# A nanobody against a bacterial YCII-related protein

The target is a bacterial YCII-related domain-containing protein, possibly just one domain of it: MYIVNLNYIKEVSEVEKHLEEHIKFLEKYYEMGKFICSGRKNPRTGGVILLNAESLSEVEKIILEDPFNINEIAEYEITEFFPTKYNKNFKIFVE

The starting nanobody: QVQLQESGGGLVQAGGSLRLSCAASGSDSDIAFMGWYRQAPGKEREQVAGITVFGIIAYADSVKGRFTISRDNDTVYLQMNSLKPEDTAVYYCAARPWGQLTSGGRNLYWGQGTQVTVSS

Backbone model:
């Protein structure tokens, strides 16, 4: 399971120009069952995506499809972790 | 270590066209991203266009409809049409190998640049 931490490297006004296409990218991967949840950080310095993927290479492929990546809106930090403890209602996302 | 070689710059009249090319070599892994950047005297370097290994493309607003980026393996091209004097700059090729996102950064390798001069 992966945490993708996005940090904005441009002003929020530039972020907003690409936000609609970023949301379409998110919707694609929610529909595929890869994305578990995502949200804006507080303060609004970026976002976080929690996802399932088969490998780190798959995560990097997904990131290349993000409009925020090619337009240089955000930098990405990827953390892989293995859920060993979780709320019973989260079990459906644990492989 | 990625090495980048630009070509195709020069002097052109306003309204003219140029085609830039850049070949990447020396990478042990596939090149995930290639792009063109430019820097005019006294200005910051700006992204002109980018293309991923999967064919995802982005353009700066100032060049949309006039410039076309394309890619063939590890060679990237920039077709520049309807050139204007404000397009005068040094144009840089840049590339990012696959796997660089795990380092928490954007590690771009840079070419030495090619001069584009558009006369009025």

The site is a greasy helical patch (target I63, L64 and I70) beside a strand, ringed by glutamates such as E60, E72 and E75. Numbering is sequential along each chain, not by an antibody scheme. Every structure here, and every verdict on whether binding rises, falls or holds, is computed rather than measured.

Each round mutates the parent sequence, the best design so far. Mutated residues are always the nanobody's.

## CDR3 and the glutamates

Problem: In round 1, what do G99→V and R106→P do?

Solution: The modelled interaction gets much weaker. No reliable pose emerges. In the parent, G99's backbone hydrogen-bonds to target E60, and R106 forms a salt bridge with target E72. Proline removes that charge, and both mutations may restrict the loop's shape.

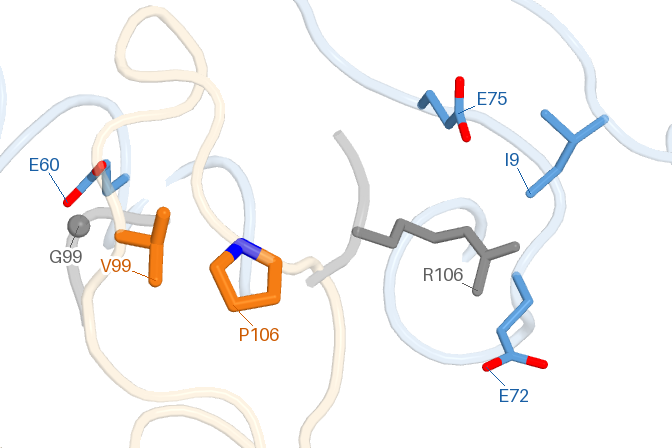
R106→P and G99→V laid onto the parent's pose near target E60, E72 and E75, with old side chains gray, new ones orange and target residues blue. Here and below, any dashes link polar atoms that lie close in one sampled model; the text follows the consensus of the predictions, so the two can differ.

Problem: Round 2 combines A32→V, T102→H and R106→Y. How does it fare?

Solution: Predicted binding drops sharply, and the placement becomes uncertain. Larger side chains replace A32, against target L64, and T102, against target L56, while R106's charge goes again. Crowding or the lost charge could be responsible.

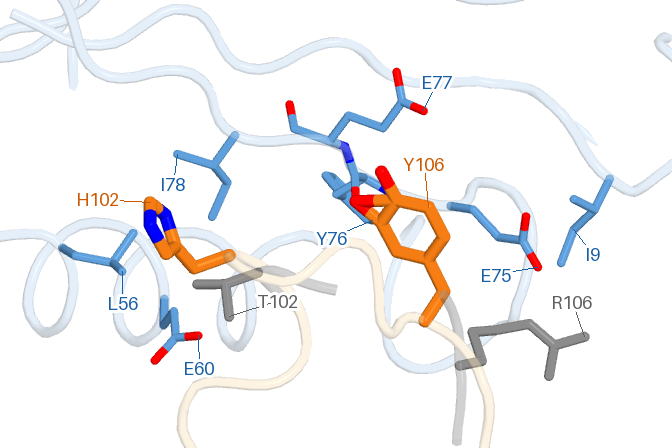
R106→Y and T102→H with target L56, E75 and E77.

## The helical patch

Problem: What happens in round 3, with F33→K, I56→F and G104→S?

Solution: The modelled interaction weakens. K33 keeps its predecessor's contact with target I70 and adds hydrogen bonding to target N69. F56 retains target E65 but loses I70, and S104 only grazes the target. The new bonds may not repay the cost of putting a charge beside a greasy patch.

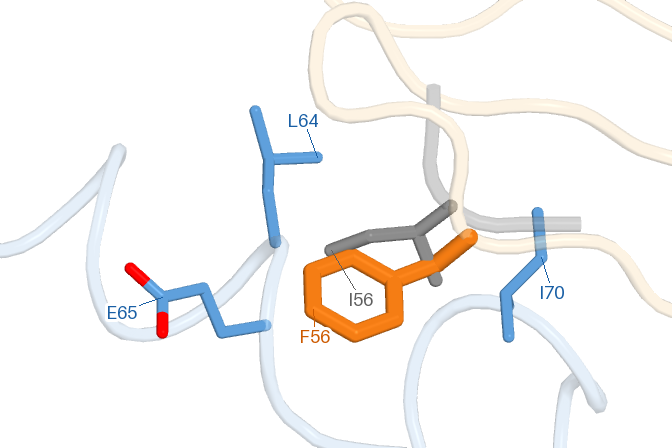
I56→F with target L64, E65 and I70.

Problem: Does the patch accept A58→S and L101→N in round 4?

Solution: The modelled interaction is far weaker, with no dependable pose. A58 rests on target I70 in the parent, and L101 on target E60 and I63. Both replacements are polar, which probably suits those isoleucines poorly.

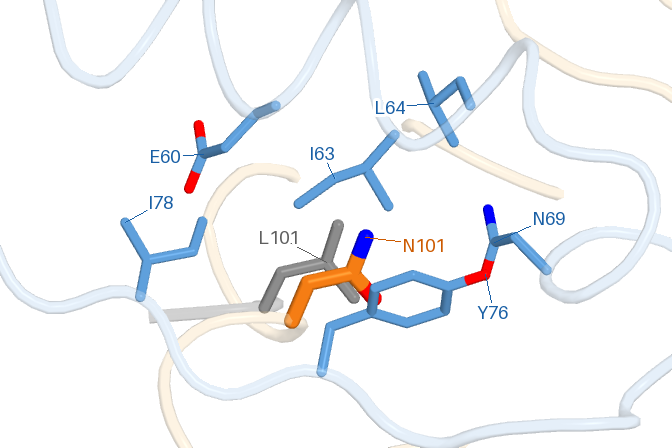
L101→N with target E60, I63 and L64.

Problem: How about I51→L and L101→A in round 5?

Solution: Predicted binding falls. Position 51 merely brushes target I70 either way. A101 still meets target E60 but no longer reaches I63, the likeliest cost, though nanobody R96 gains a hydrogen bond to target N69.

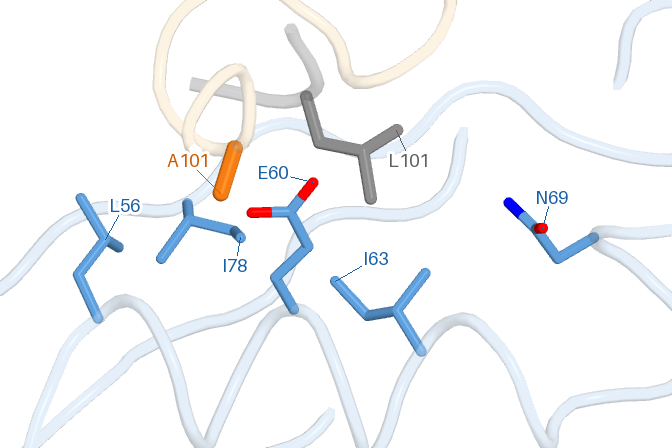
L101→A with target E60, I63 and N69.

Problem: What follows from I57→A, A58→P and G99→L in round 6?

Solution: A much weaker modelled interaction, and no trustworthy pose. I57 hardly meets the target, but proline could distort the backbone where A58 touches target I70. Leucine may crowd the spot where G99 bonds to target E60.

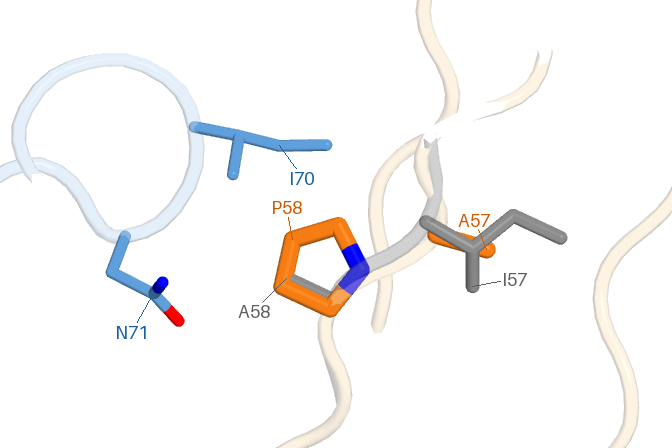
A58→P and I57→A laid onto the parent's pose beside target I70 and N71.

Problem: Round 7 pairs I57→A with Q100→H and R106→M. What changes?

Solution: Predicted binding declines steeply, leaving the pose unresolved. I57 and Q100 are peripheral in the parent, which casts suspicion on R106: methionine is long too, but cannot form the salt bridge to target E72.

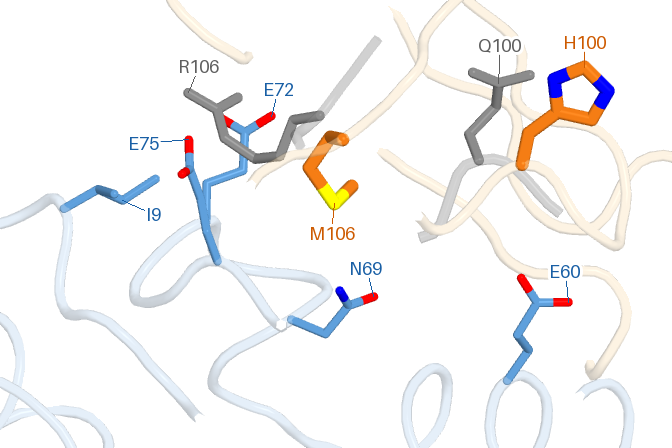
R106→M and Q100→H with target E60, E72 and E75.

Problem: In round 8, what do F54→V and I56→T bring?

Solution: The modelled interaction gets stronger, and this variant becomes the parent. V54 gives up target K61 but holds L64. T56 keeps target I70 and trades its E65 contact for a hydrogen bond to L64's backbone, while nanobody T52 settles against I70. Threonine's methyl and hydroxyl plausibly suit a greasy spot with accessible backbone.

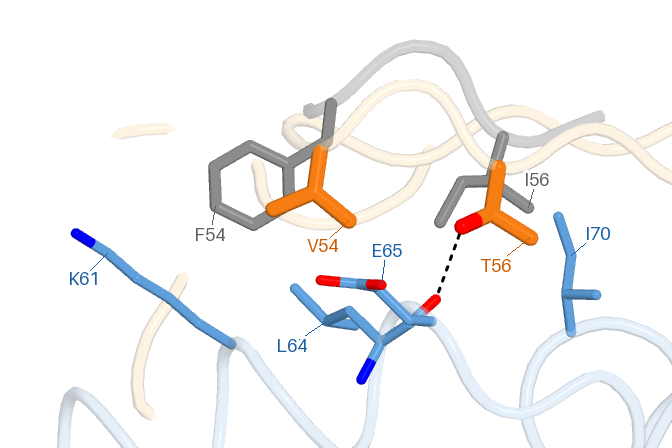
I56→T and F54→V with target K61, L64, E65 and I70.

## Between helix and strand

Problem: How does round 9 go, with W98→F, T102→R and G105→P?

Solution: Predicted binding strengthens, so all three carry forward. F98 keeps target E60, K61 and L64, releasing S57. Position 102 swaps target L56 for a salt bridge with E77, and P105 nestles against target I9 and E72, where glycine had no lasting contact.

Nanobody L101 also shifts from target E60 and I63 to L56, and pairs its backbone with that of target I78. CDR3 seems to be settling along the strand, though no single mutation can claim the credit.

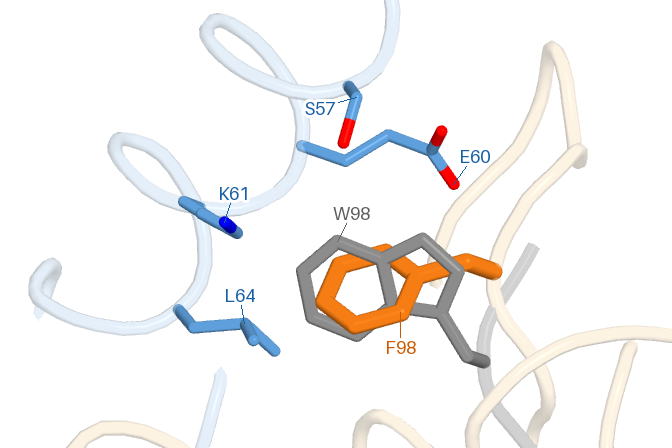
W98→F with target S57, E60, K61 and L64.

Problem: What do A32→Y and L101→A do in round 10?

Solution: The modelled interaction gets far weaker, without a credible pose. Tyrosine may be too large for A32's place against target L64. Alanine could still bond to the backbone of target I78, but offers L56 less to lean on.

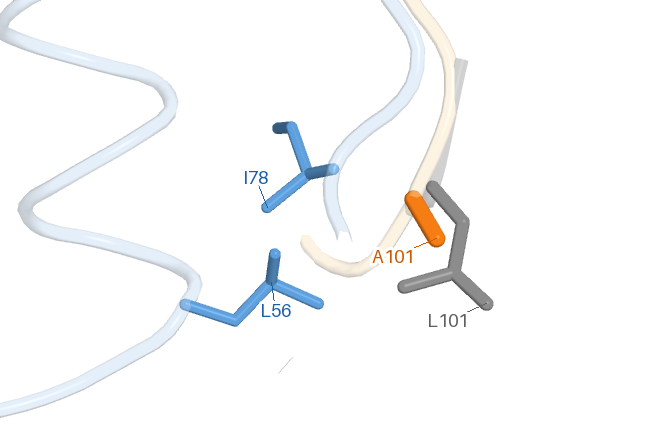
L101→A with target L56 and I78.

Problem: Is there room for T52→F and P97→N in round 11?

Solution: Predicted binding plunges, and no clear pose remains. A rigid ring may not fit where T52 meets target L64 and I70. P97 scarcely touches the target, but may hold CDR3 in shape.

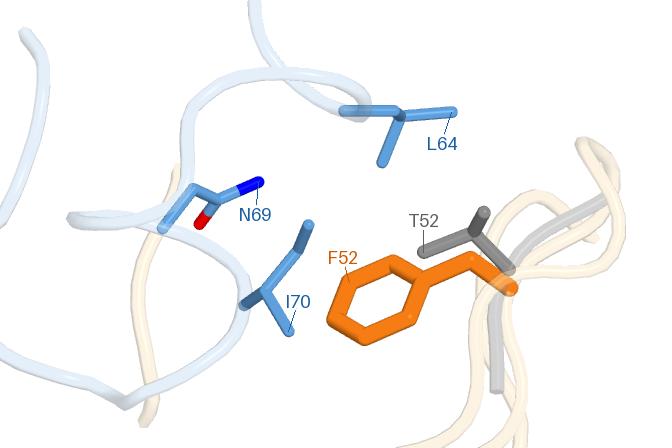
T52→F with target L64, N69 and I70.

Problem: What comes of L101→T and S103→I in round 12?

Solution: A stronger modelled interaction, and a new parent. T101 preserves the contacts with target L56 and I78. I103 keeps serine's backbone bond to target Y76 and exchanges a hydrogen bond to N69 for packing against I63 and Y76. Both new residues are β-branched, which favors strands, and the added hydrophobic contact probably helps. Elsewhere, nanobody R96 switches from target N69 to E60, and T56's hydrogen bond lapses.

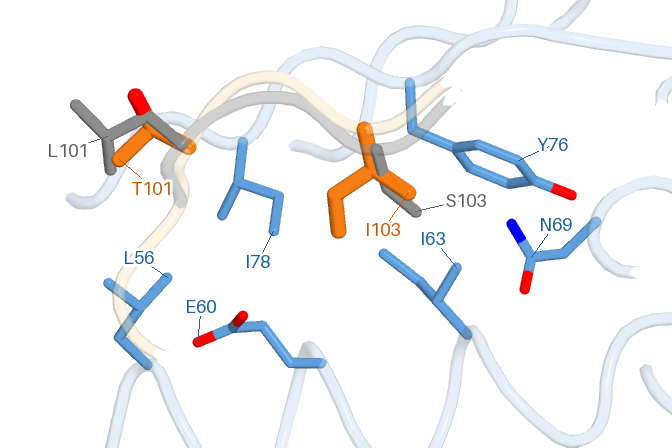
S103→I and L101→T with target L56, I63, Y76 and I78.

Problem: Round 13 introduces Q100→G and D at position 104 (G104→D). What is the effect?

Solution: The modelled interaction strengthens, and both mutations are kept. G100 bonds to target E60 through its backbone, as glutamine did. D104 lies against target E75, where like charges should repel, so these contacts do not explain the gain. Elsewhere, T56's hydrogen bond returns and R96 moves back to target N69.

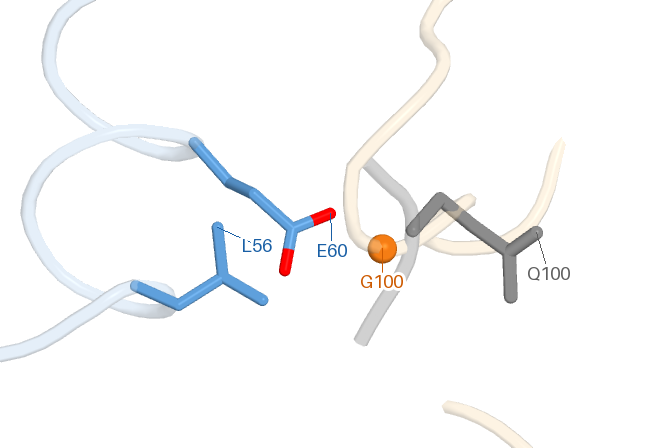
Q100→G with target L56 and E60.

## CDR2 and the strand edge

Problem: In round 14, how do T52→I and D104→F fare?

Solution: Predicted binding is much weaker. I52 adds target I70 to its L64 contact, and F104 touches target E75 without the charge conflict. But nanobody V54 loses target K61 and L64, and T56 loses its hydrogen bond, suggesting that CDR2 is displaced.

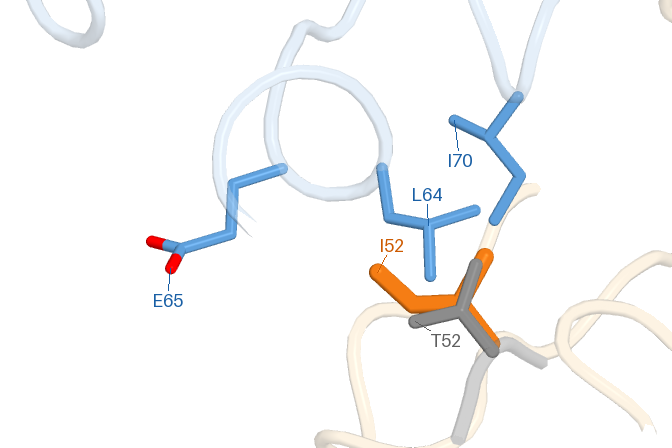
T52→I with target L64, E65 and I70.

Problem: What about T101→D, I103→N and R106→N in round 15?

Solution: The modelled interaction weakens greatly. Positions 101 and 103 lose all steady contact, including the backbone pairing with target I78 and Y76. N106 still touches target E75 but lacks the salt bridge arginine now makes there. Aspartate and asparagine likely suit neither strand geometry nor greasy neighbors.

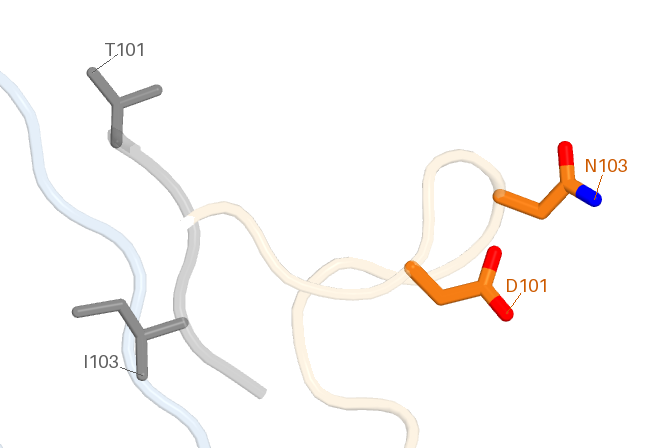
I103→N and T101→D, with the parent laid onto the variant's pose.

Problem: What do T52→M and I57→Q change in round 16?

Solution: Predicted binding holds about level, so the parent stays. M52 reaches target N69 and I70 as well as L64, while T56 loses its hydrogen bond and Q57 remains peripheral. Methionine's flexibility may let it fit, with gains and losses cancelling.

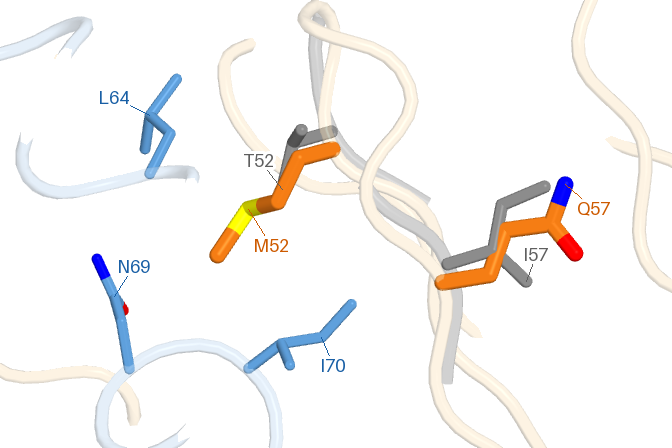
T52→M and I57→Q with target L64, N69 and I70.

## The whole interface

The best design comes from round 13, and its modelled interaction is far stronger than the starting nanobody's: QVQLQESGGGLVQAGGSLRLSCAASGSDSDIAFMGWYRQAPGKEREQVAGITVVGTIAYADSVKGRFTISRDNDTVYLQMNSLKPEDTAVYYCAARPFGGTRIDPRNLYWGQGTQVTVSS

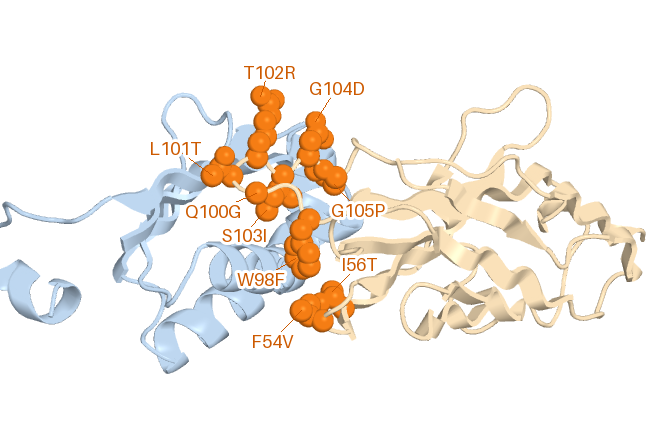
The final complex, with the target pale blue, the nanobody pale orange and side chains that differ from the start as orange spheres.

The predictions favor compact nanobody side chains around target L64 and I70 (A32, T52, V54, T56 and A58), flanked by aromatic F33 and F98. Framework Y37 and Q47 hydrogen-bond to target E72 and I70's backbone.

In CDR3, they favor glycines at 99 and 100 beside target E60, then β-branched T101 and I103 pairing with the strand at target I78 and Y76. P105 covers target I9 and E72, and R102 and R106 supply positive charge for target E75.

They argue against removing R106, enlarging G99 or A32, putting a ring at 52, and using alanine at 101 or aspartate or asparagine at the strand-pairing positions. Since every mutation came with others, each preference remains an inference.